The target is an archaeal protein containing a helix-turn-helix (HTH) domain. The site addressed here combines a largely nonpolar helical face, bordered by charged side chains, with a short strand and its neighboring loops.

Target sequence: MKVKKIVKIRIVEDVREDMRKTDKYVEDVLAGRVPIDKERAKYTIVLTPEGFARLFSPEKVRLMIRIKKNKVLNIYQLAKQLGRKYEAVHRDIKCLESYKLIKIKTKDNKKIPYIDEKITLEAFA

Starting minibinder, 66 residues: GAKRLIARLKSLLAIKGKGVSYTVRRMILVALVLLGVIEVEEEVEDEEEKKEIRREKLKFYKKHAQ

Backbone model:
Amino acid sequence: MKVKKIVKIRIVEDVREDMRKTDKYVEDVLAGRVPIDKERAKYTIVLTPEGFARLFSPEKVRLMIRIKKNKVLNIYQLAKQLGRKYEAVHRDIKCLESYKLIKIKTKDNKKIPYIDEKITLEAFA
Amino acid sequence: GAKRLIARLKSLLAIKGKGVSYTVRRMILVALVLLGVIEVEEEVEDEEEKKEIRREKLKFYKKHAQ
Repeated sequence: MKVKKIVKIRIVEDVREDMRKTDKYVEDVLAGRVPIDKERAKYTIVLTPEGFARLFSPEKVRLMIRIKKNKVLNIYQLAKQLGRKYEAVHRDIKCLESYKLIKIKTKDNKKIPYIDEKITLEAFA
Repeated sequence: GAKRLIARLKSLLAIKGKGVSYTVRRMILVALVLLGVIEVEEEVEDEEEKKEIRREKLKFYKKHAQ
């Protein structure tokens, strides 16, 4: 079953230049000069090649796979299952949460990461 | 209307910036503003009301994109 939200990845050499072009597009749409492209309204993570490699490191990808699979593990249990130090997993989870790749809920004073959306990488679009 | 949409965008941007860079906040702003335009195009039929809402979104975008 498809989730309605898709996270897009856009890899660029210069993030500031990409943001300037995006600002112009948004302003043109809002002023009525350009029609809106619904694909461009999707949440997009803009990264340099180095930023992409850091965000989607093997450790972070394995963490997301485990979160998707096990659905109810708190951060401590995730670290134990992955054989990683708690603090390292916690930092990765905060990083992933800041990009809206995962969400966190609290149950019984424990933080439980989860993924309730389909995450699809659309490179070279 | 436009007041309710602007309030929704503002509340979503109030998410604290702990671990959230300026760039990520801008990505969120872009997505929220453009989604708001799509919703207006689908829900509002009056062309003059659409223009007013887009003008309000433009002011909001310029203020928060800095």

All structures and binding effects described here are computed from modelled interfaces, and none is measured.

The starting binder lays its second helix across the site, with Leu34 nestled among target Tyr25, Val26, Ile36, Arg40 and Ala41. Its third helix covers the adjoining surface around target Leu30. Each round alters the best design so far and is judged against it.

Round 1 changes binder Met27 to Gln and Lys57 to Leu. The methionine rests against target Ile45 and Val46, and the lysine against target Leu30. The variant is a far poorer predicted binder. It has no reliable modelled placement, so contacts cannot explain the loss.

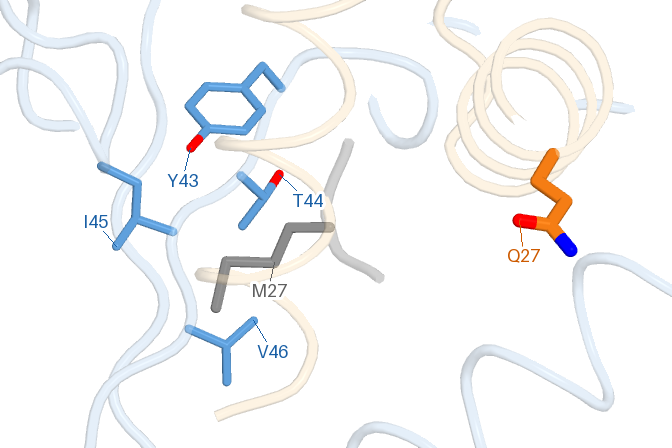
Binder Met27 to Gln is overlaid on the earlier pose, with the old side chain gray, the new one orange, and target Tyr43, Thr44, Ile45 and Val46 blue. The close-ups each come from a single predicted structure, whose polar contacts are dashed; the text follows the consensus of the predictions, so the two can differ.

Round 2 substitutes Glu42 to Lys and His64 to Asp in the binder. Glu42 forms a salt bridge with target Lys38, while His64 has no steady partner. Predicted affinity is much lower, and the binding geometry is uncertain. Placing two positive charges together where there was an ion pair is a plausible cause.

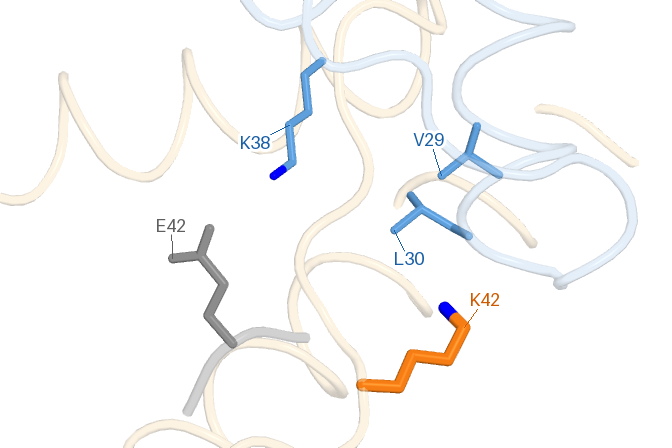
Binder Glu42 to Lys is overlaid on the earlier pose near target Val29, Leu30 and Lys38.

In round 3, the binder takes Val30 to Ala and Ile38 to Leu. The valine meets target Thr22 and Val26, and the isoleucine meets target Ile36 and Lys38. The pair is expected to hurt greatly, and no dependable pose emerges. Both replacements are nonpolar, which suggests that size or branching matters at one or both positions.

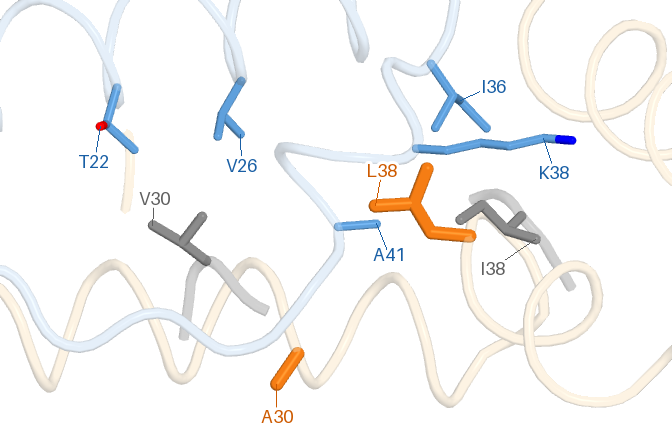
Binder Val30 to Ala and Ile38 to Leu appear with target Thr22, Val26, Ile36 and Lys38.

Round 4 combines Thr23 to Asn, Met27 to Gln and Val30 to Thr on the binder's second helix. Thr23 grazes target Val15, Met27 lies on the target's strand, and Val30 covers target Thr22 and Val26. Predicted affinity is lower. Asn23 hydrogen-bonds to the backbone of target Val46, Gln27 lies against target Tyr43 and Thr44, and Thr30 keeps target Thr22 but loses Val26. A hydroxyl at this nonpolar contact may cost more than the new bond returns.

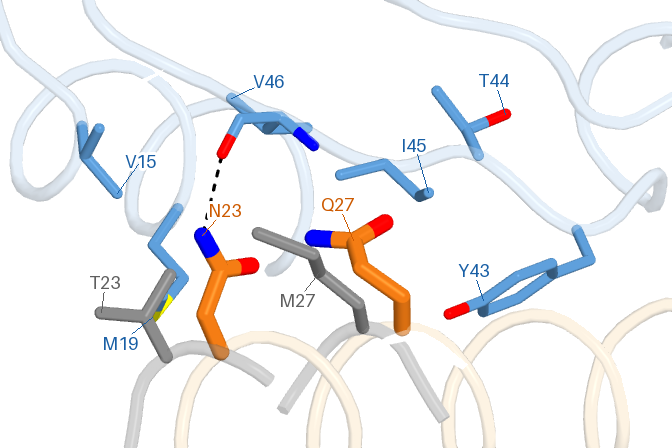
Binder Thr23 to Asn and Met27 to Gln appear with target Val15, Tyr43, Thr44 and Val46.

Round 5 brings binder Ile38 to Glu, Glu49 to Asp and Ala65 to Arg. Only Ile38 has steady target contacts, with Ile36 and Lys38. The result is a much poorer predicted binder whose position cannot be established. A carboxylate is probably ill suited to covering target Ile36, even with a lysine nearby.

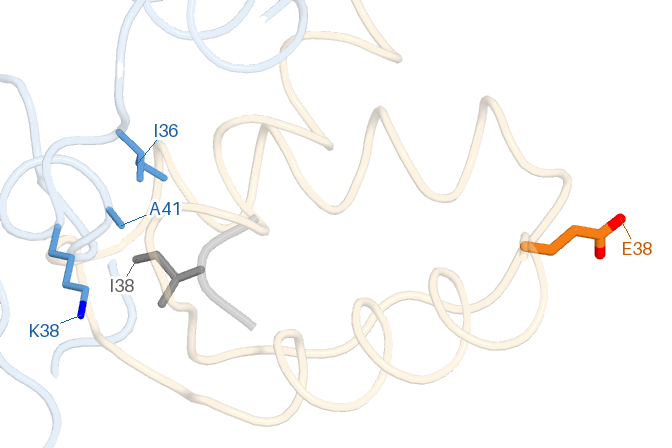
Binder Ile38 to Glu is superimposed on the earlier pose beside target Ile36, Lys38 and Ala41.

Round 6 makes the binder substitutions Met27 to Ile, Val33 to Lys and Leu35 to Val. The original residues touch the target's strand, Leu30 and Ala41, respectively. Predicted affinity falls steeply, leaving no trustworthy pose. A charge against target Leu30 could be responsible, as could two new β-branched residues, which tend to be less comfortable in helices.

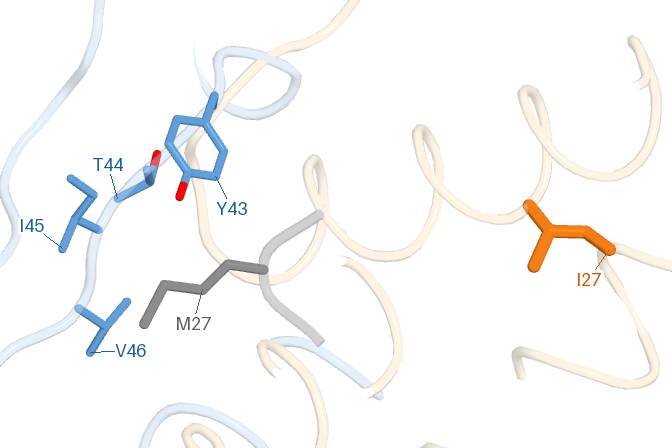
Binder Met27 to Ile is overlaid on the earlier pose along target Tyr43 through Val46.

Round 7 changes binder Met27 to Leu, Val30 to Asn and Leu35 to Phe. Met27 contacts target Ile45 and Val46, Val30 contacts target Thr22 and Val26, and Leu35 contacts target Ala41. The set is expected to hurt badly. With no settled complex to inspect, burial of the amide and crowding by the ring are only possibilities.

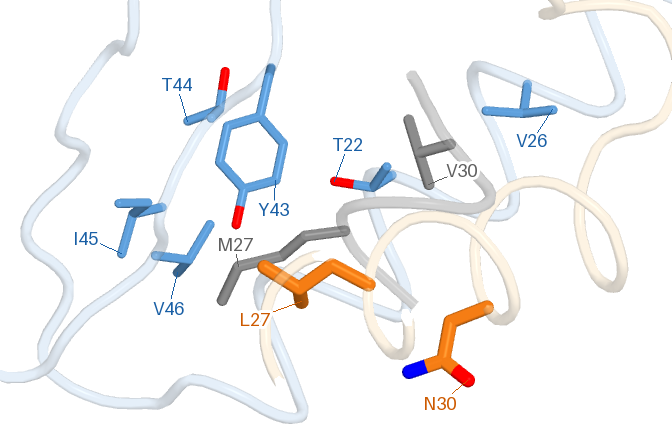
Binder Met27 to Leu and Val30 to Asn are overlaid on the earlier pose near target Thr22, Val26, Ile45 and Val46.

Round 8 joins binder Met27 to Leu with Arg54 to Leu and Tyr61 to Phe. Met27 sits on the target's strand and Arg54 on target Leu30, while Tyr61 touches target Val26 and hydrogen-bonds to target Asp23. This is a far poorer predicted binder, with no clear docking arrangement. Phenylalanine lacks the hydroxyl for that bond, which may account for part of the loss.

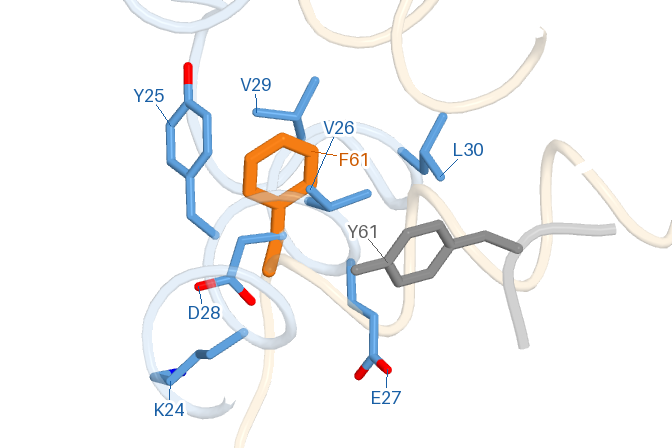
Binder Tyr61 to Phe is superimposed on the earlier pose alongside target Lys24 through Leu30.

In round 9, the binder substitutions are Met27 to Tyr, Glu42 to Met and Lys62 to Gly. Met27 faces the target's strand, Glu42 pairs with target Lys38, and Lys62 brushes target Glu27. Predicted affinity is far lower and the pose is unresolved. Removing the salt bridge, adding bulk and loosening a helix with glycine could each contribute.

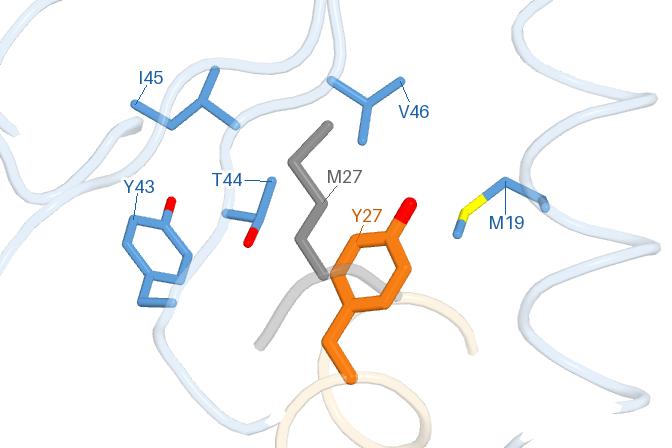
Binder Met27 to Tyr is overlaid on the earlier pose near target Met19 and Tyr43 through Val46.

Round 10 alters the binder's third helix with Leu58 to Phe and Tyr61 to Glu. Leu58 lies against target Glu27 and Leu30, and Tyr61 against target Asp23 and Val26. The changes are expected to hurt severely, and the model offers no reliable placement. Glutamate removes an aromatic surface and may be repelled by this acidic stretch of the target.

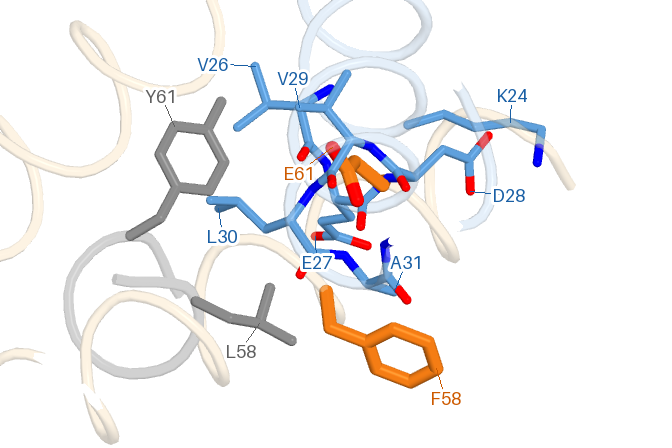
Binder Leu58 to Phe and Tyr61 to Glu are overlaid on the earlier pose beside target Val26, Glu27 and Leu30.

Round 11, still working from the starting binder, introduces Ile15 to Glu, Met27 to Gln and Ala31 to Ser. Ile15 has no steady target contact, Met27 touches target Ile45 and Val46, and Ala31 touches target Tyr43. The variant is a better predicted binder, and all three substitutions are carried forward. Gln27 rests along target Tyr43, Thr44 and Val46, while Ser31 hydrogen-bonds to the backbone of target Ala41 and Lys42. Binder Val24 gains contact with target Tyr43, and binder Leu34 loses target Val26. A small hydroxyl that satisfies loop backbone groups is a plausible benefit, though its effect is not isolated.

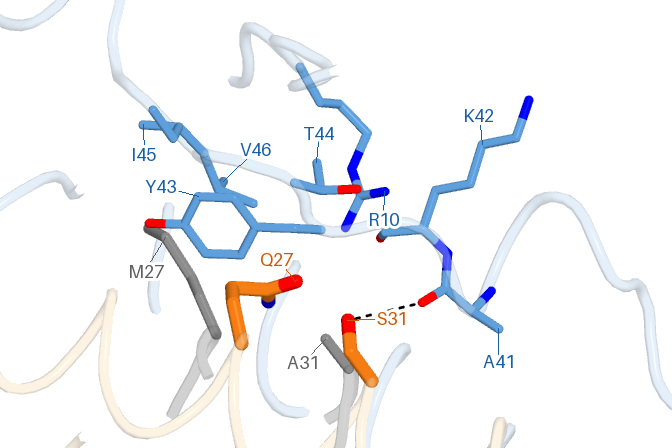
Binder Met27 to Gln and Ala31 to Ser appear with target Ala41 through Val46.

Round 12 changes binder Lys16 to Glu, Tyr22 to Arg and Lys57 to Val. Lys16 has no steady partner, Tyr22 leans on target Met19, and Lys57 on target Leu30. Predicted affinity drops sharply, without a dependable pose. Arginine may cover the methionine less well than a ring does, and valine may be too short to reach the leucine.

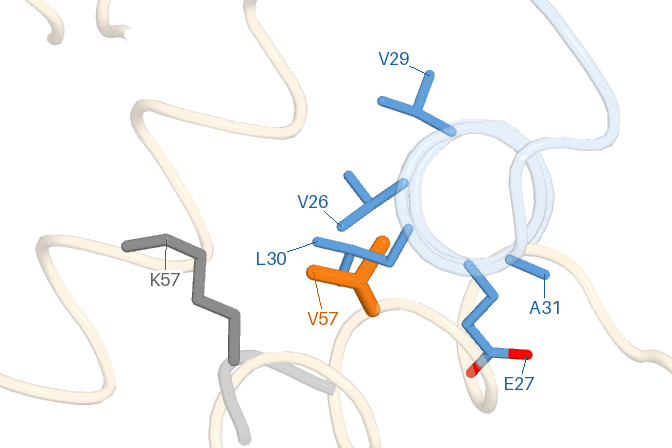
Binder Lys57 to Val is superimposed on the earlier pose near target Val26, Val29 and Leu30.

Round 13 pairs binder Leu12 to Phe with Thr23 to Asn. Leu12 makes no lasting target contact, and Thr23 only skims target Val15 and Met19. The pair is expected to help and becomes part of the best design so far. Phe12 has no steady partner either, and Asn23 merely grazes target Val15, so their own contacts do not explain the gain. Elsewhere, binder Lys16 gains a backbone hydrogen bond with target Lys100, binder Val20 and Leu34 regain target Ser98 and Val26, respectively, and binder Val24 loses target Tyr43. The benefit may come from a subtle resettling of the interface.

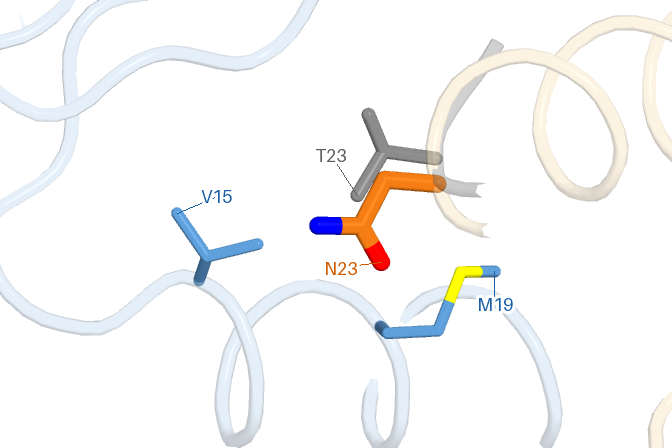
Binder Thr23 to Asn appears with target Val15 and Met19.

Round 14 makes the binder substitutions Glu15 to Ile, Ser31 to Glu and Leu35 to Asn. Glu15 has no steady contact, Ser31 bonds to the backbone of target Ala41, and Leu35 rests on that same alanine. The result is a much poorer predicted binder. Ile15 remains unengaged, Glu31 lies against target Tyr43, and Asn35 now bonds to the backbone of target Ala41. The binder shifts, losing the links from its Lys16 to target Lys100 and its Val20 to target Ser98. A position that accepts alanine and serine may have too little room for glutamate.

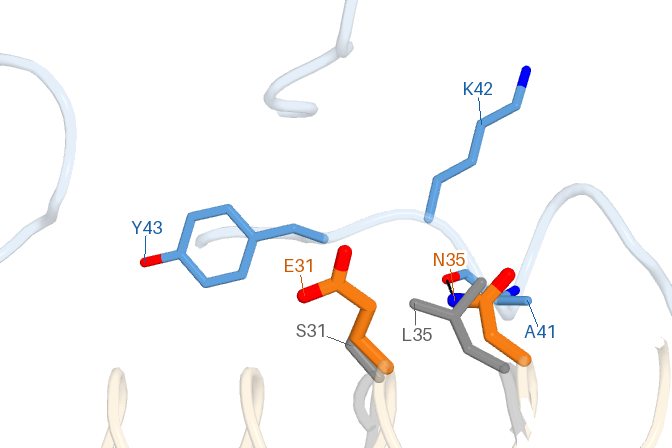
Binder Ser31 to Glu and Leu35 to Asn appear with target Ala41, Lys42 and Tyr43.

In round 15, the binder takes Phe12 to Leu, Lys57 to Leu and Lys63 to Glu. Of these, only Lys57 steadily touches the target, at Leu30. Predicted affinity is higher, and all three substitutions are kept. Leu57 maintains that contact, the other two remain without partners, and binder Leu34 loses a contact with target Val29. Leucine plausibly matches the nonpolar patch better than lysine, although the charge changes could also matter. Gln27 and Leu57, the unfavorable pair of round 1, now coexist in an improved design, so their effect appears to depend on the surrounding sequence.

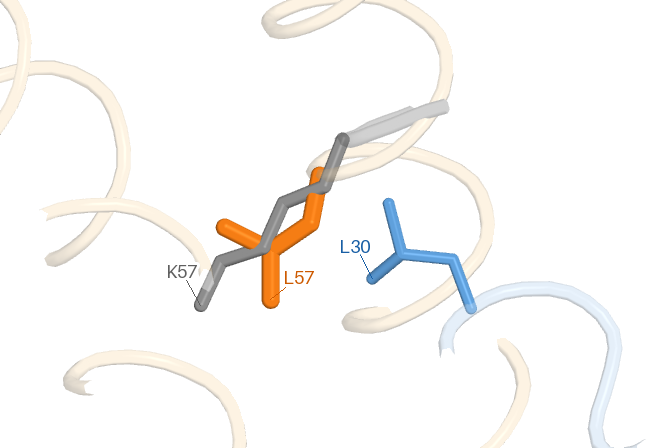
Binder Lys57 to Leu appears beside target Leu30.

Round 16 changes binder Val30 to Leu, Arg54 to Pro and Leu57 to Phe. Val30 fits against target Thr22 and Val26, Arg54 lightly touches target Val29 and Leu30, and Leu57 covers target Leu30. The combination is expected to hurt greatly and yields no credible pose. Proline probably disrupts the third helix, and the larger side chains may crowd the interface.

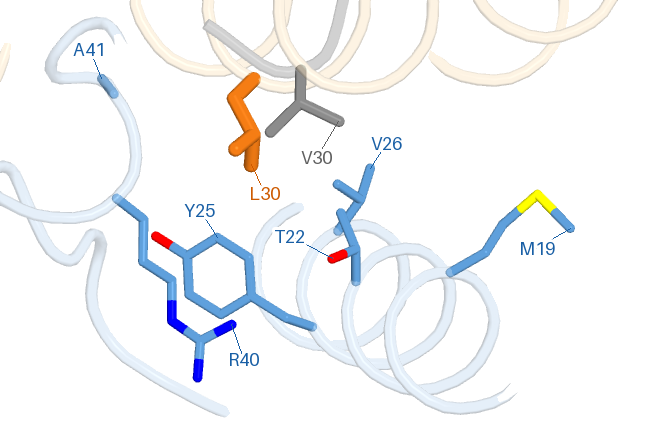
Binder Val30 to Leu appears among target Met19, Thr22, Tyr25 and Val26.

The best design overall comes from round 15 and is a far better predicted binder than the start. It carries Ile15 to Glu, Thr23 to Asn, Met27 to Gln, Ala31 to Ser, Lys57 to Leu and Lys63 to Glu.

Final sequence: GAKRLIARLKSLLAEKGKGVSYNVRRQILVSLVLLGVIEVEEEVEDEEEKKEIRRELLKFYKEHAQ

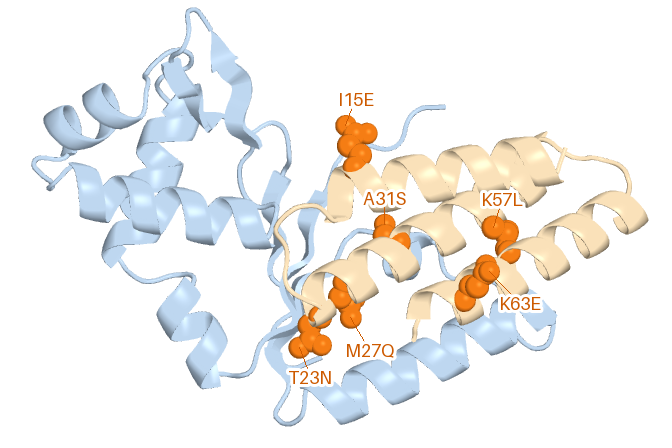
The final complex shows the target in pale blue and the binder in pale orange, with side chains that differ from the start as orange spheres.

For this target, the predictions favor a closely fitted aliphatic face on the binder's second helix. Binder Val30, Val33, Leu34, Leu35, Val37 and Ile38 cover the surface that includes target Thr22, Val26, Leu30, Ile36 and Ala41, and binder Leu57 and Leu58 add cover over target Leu30. Beside the target's loop and strand, the favored binder combination is a neutral, polar Gln27 with a small Ser31 that can bond to backbone. Complementary polar groups complete the interface: binder Arg26 and Tyr61 for target Asp23, and binder Glu42 for target Lys38.

The predictions disfavor designs that resize binder position 30 or make it polar, put charges at 31, 33, 38 or 61, replace Leu35, remove the acid at 42, or introduce proline or glycine into the third helix. Because every round changes several residues, these preferences are inferred from combinations and are best supported in the sequence context where they appear.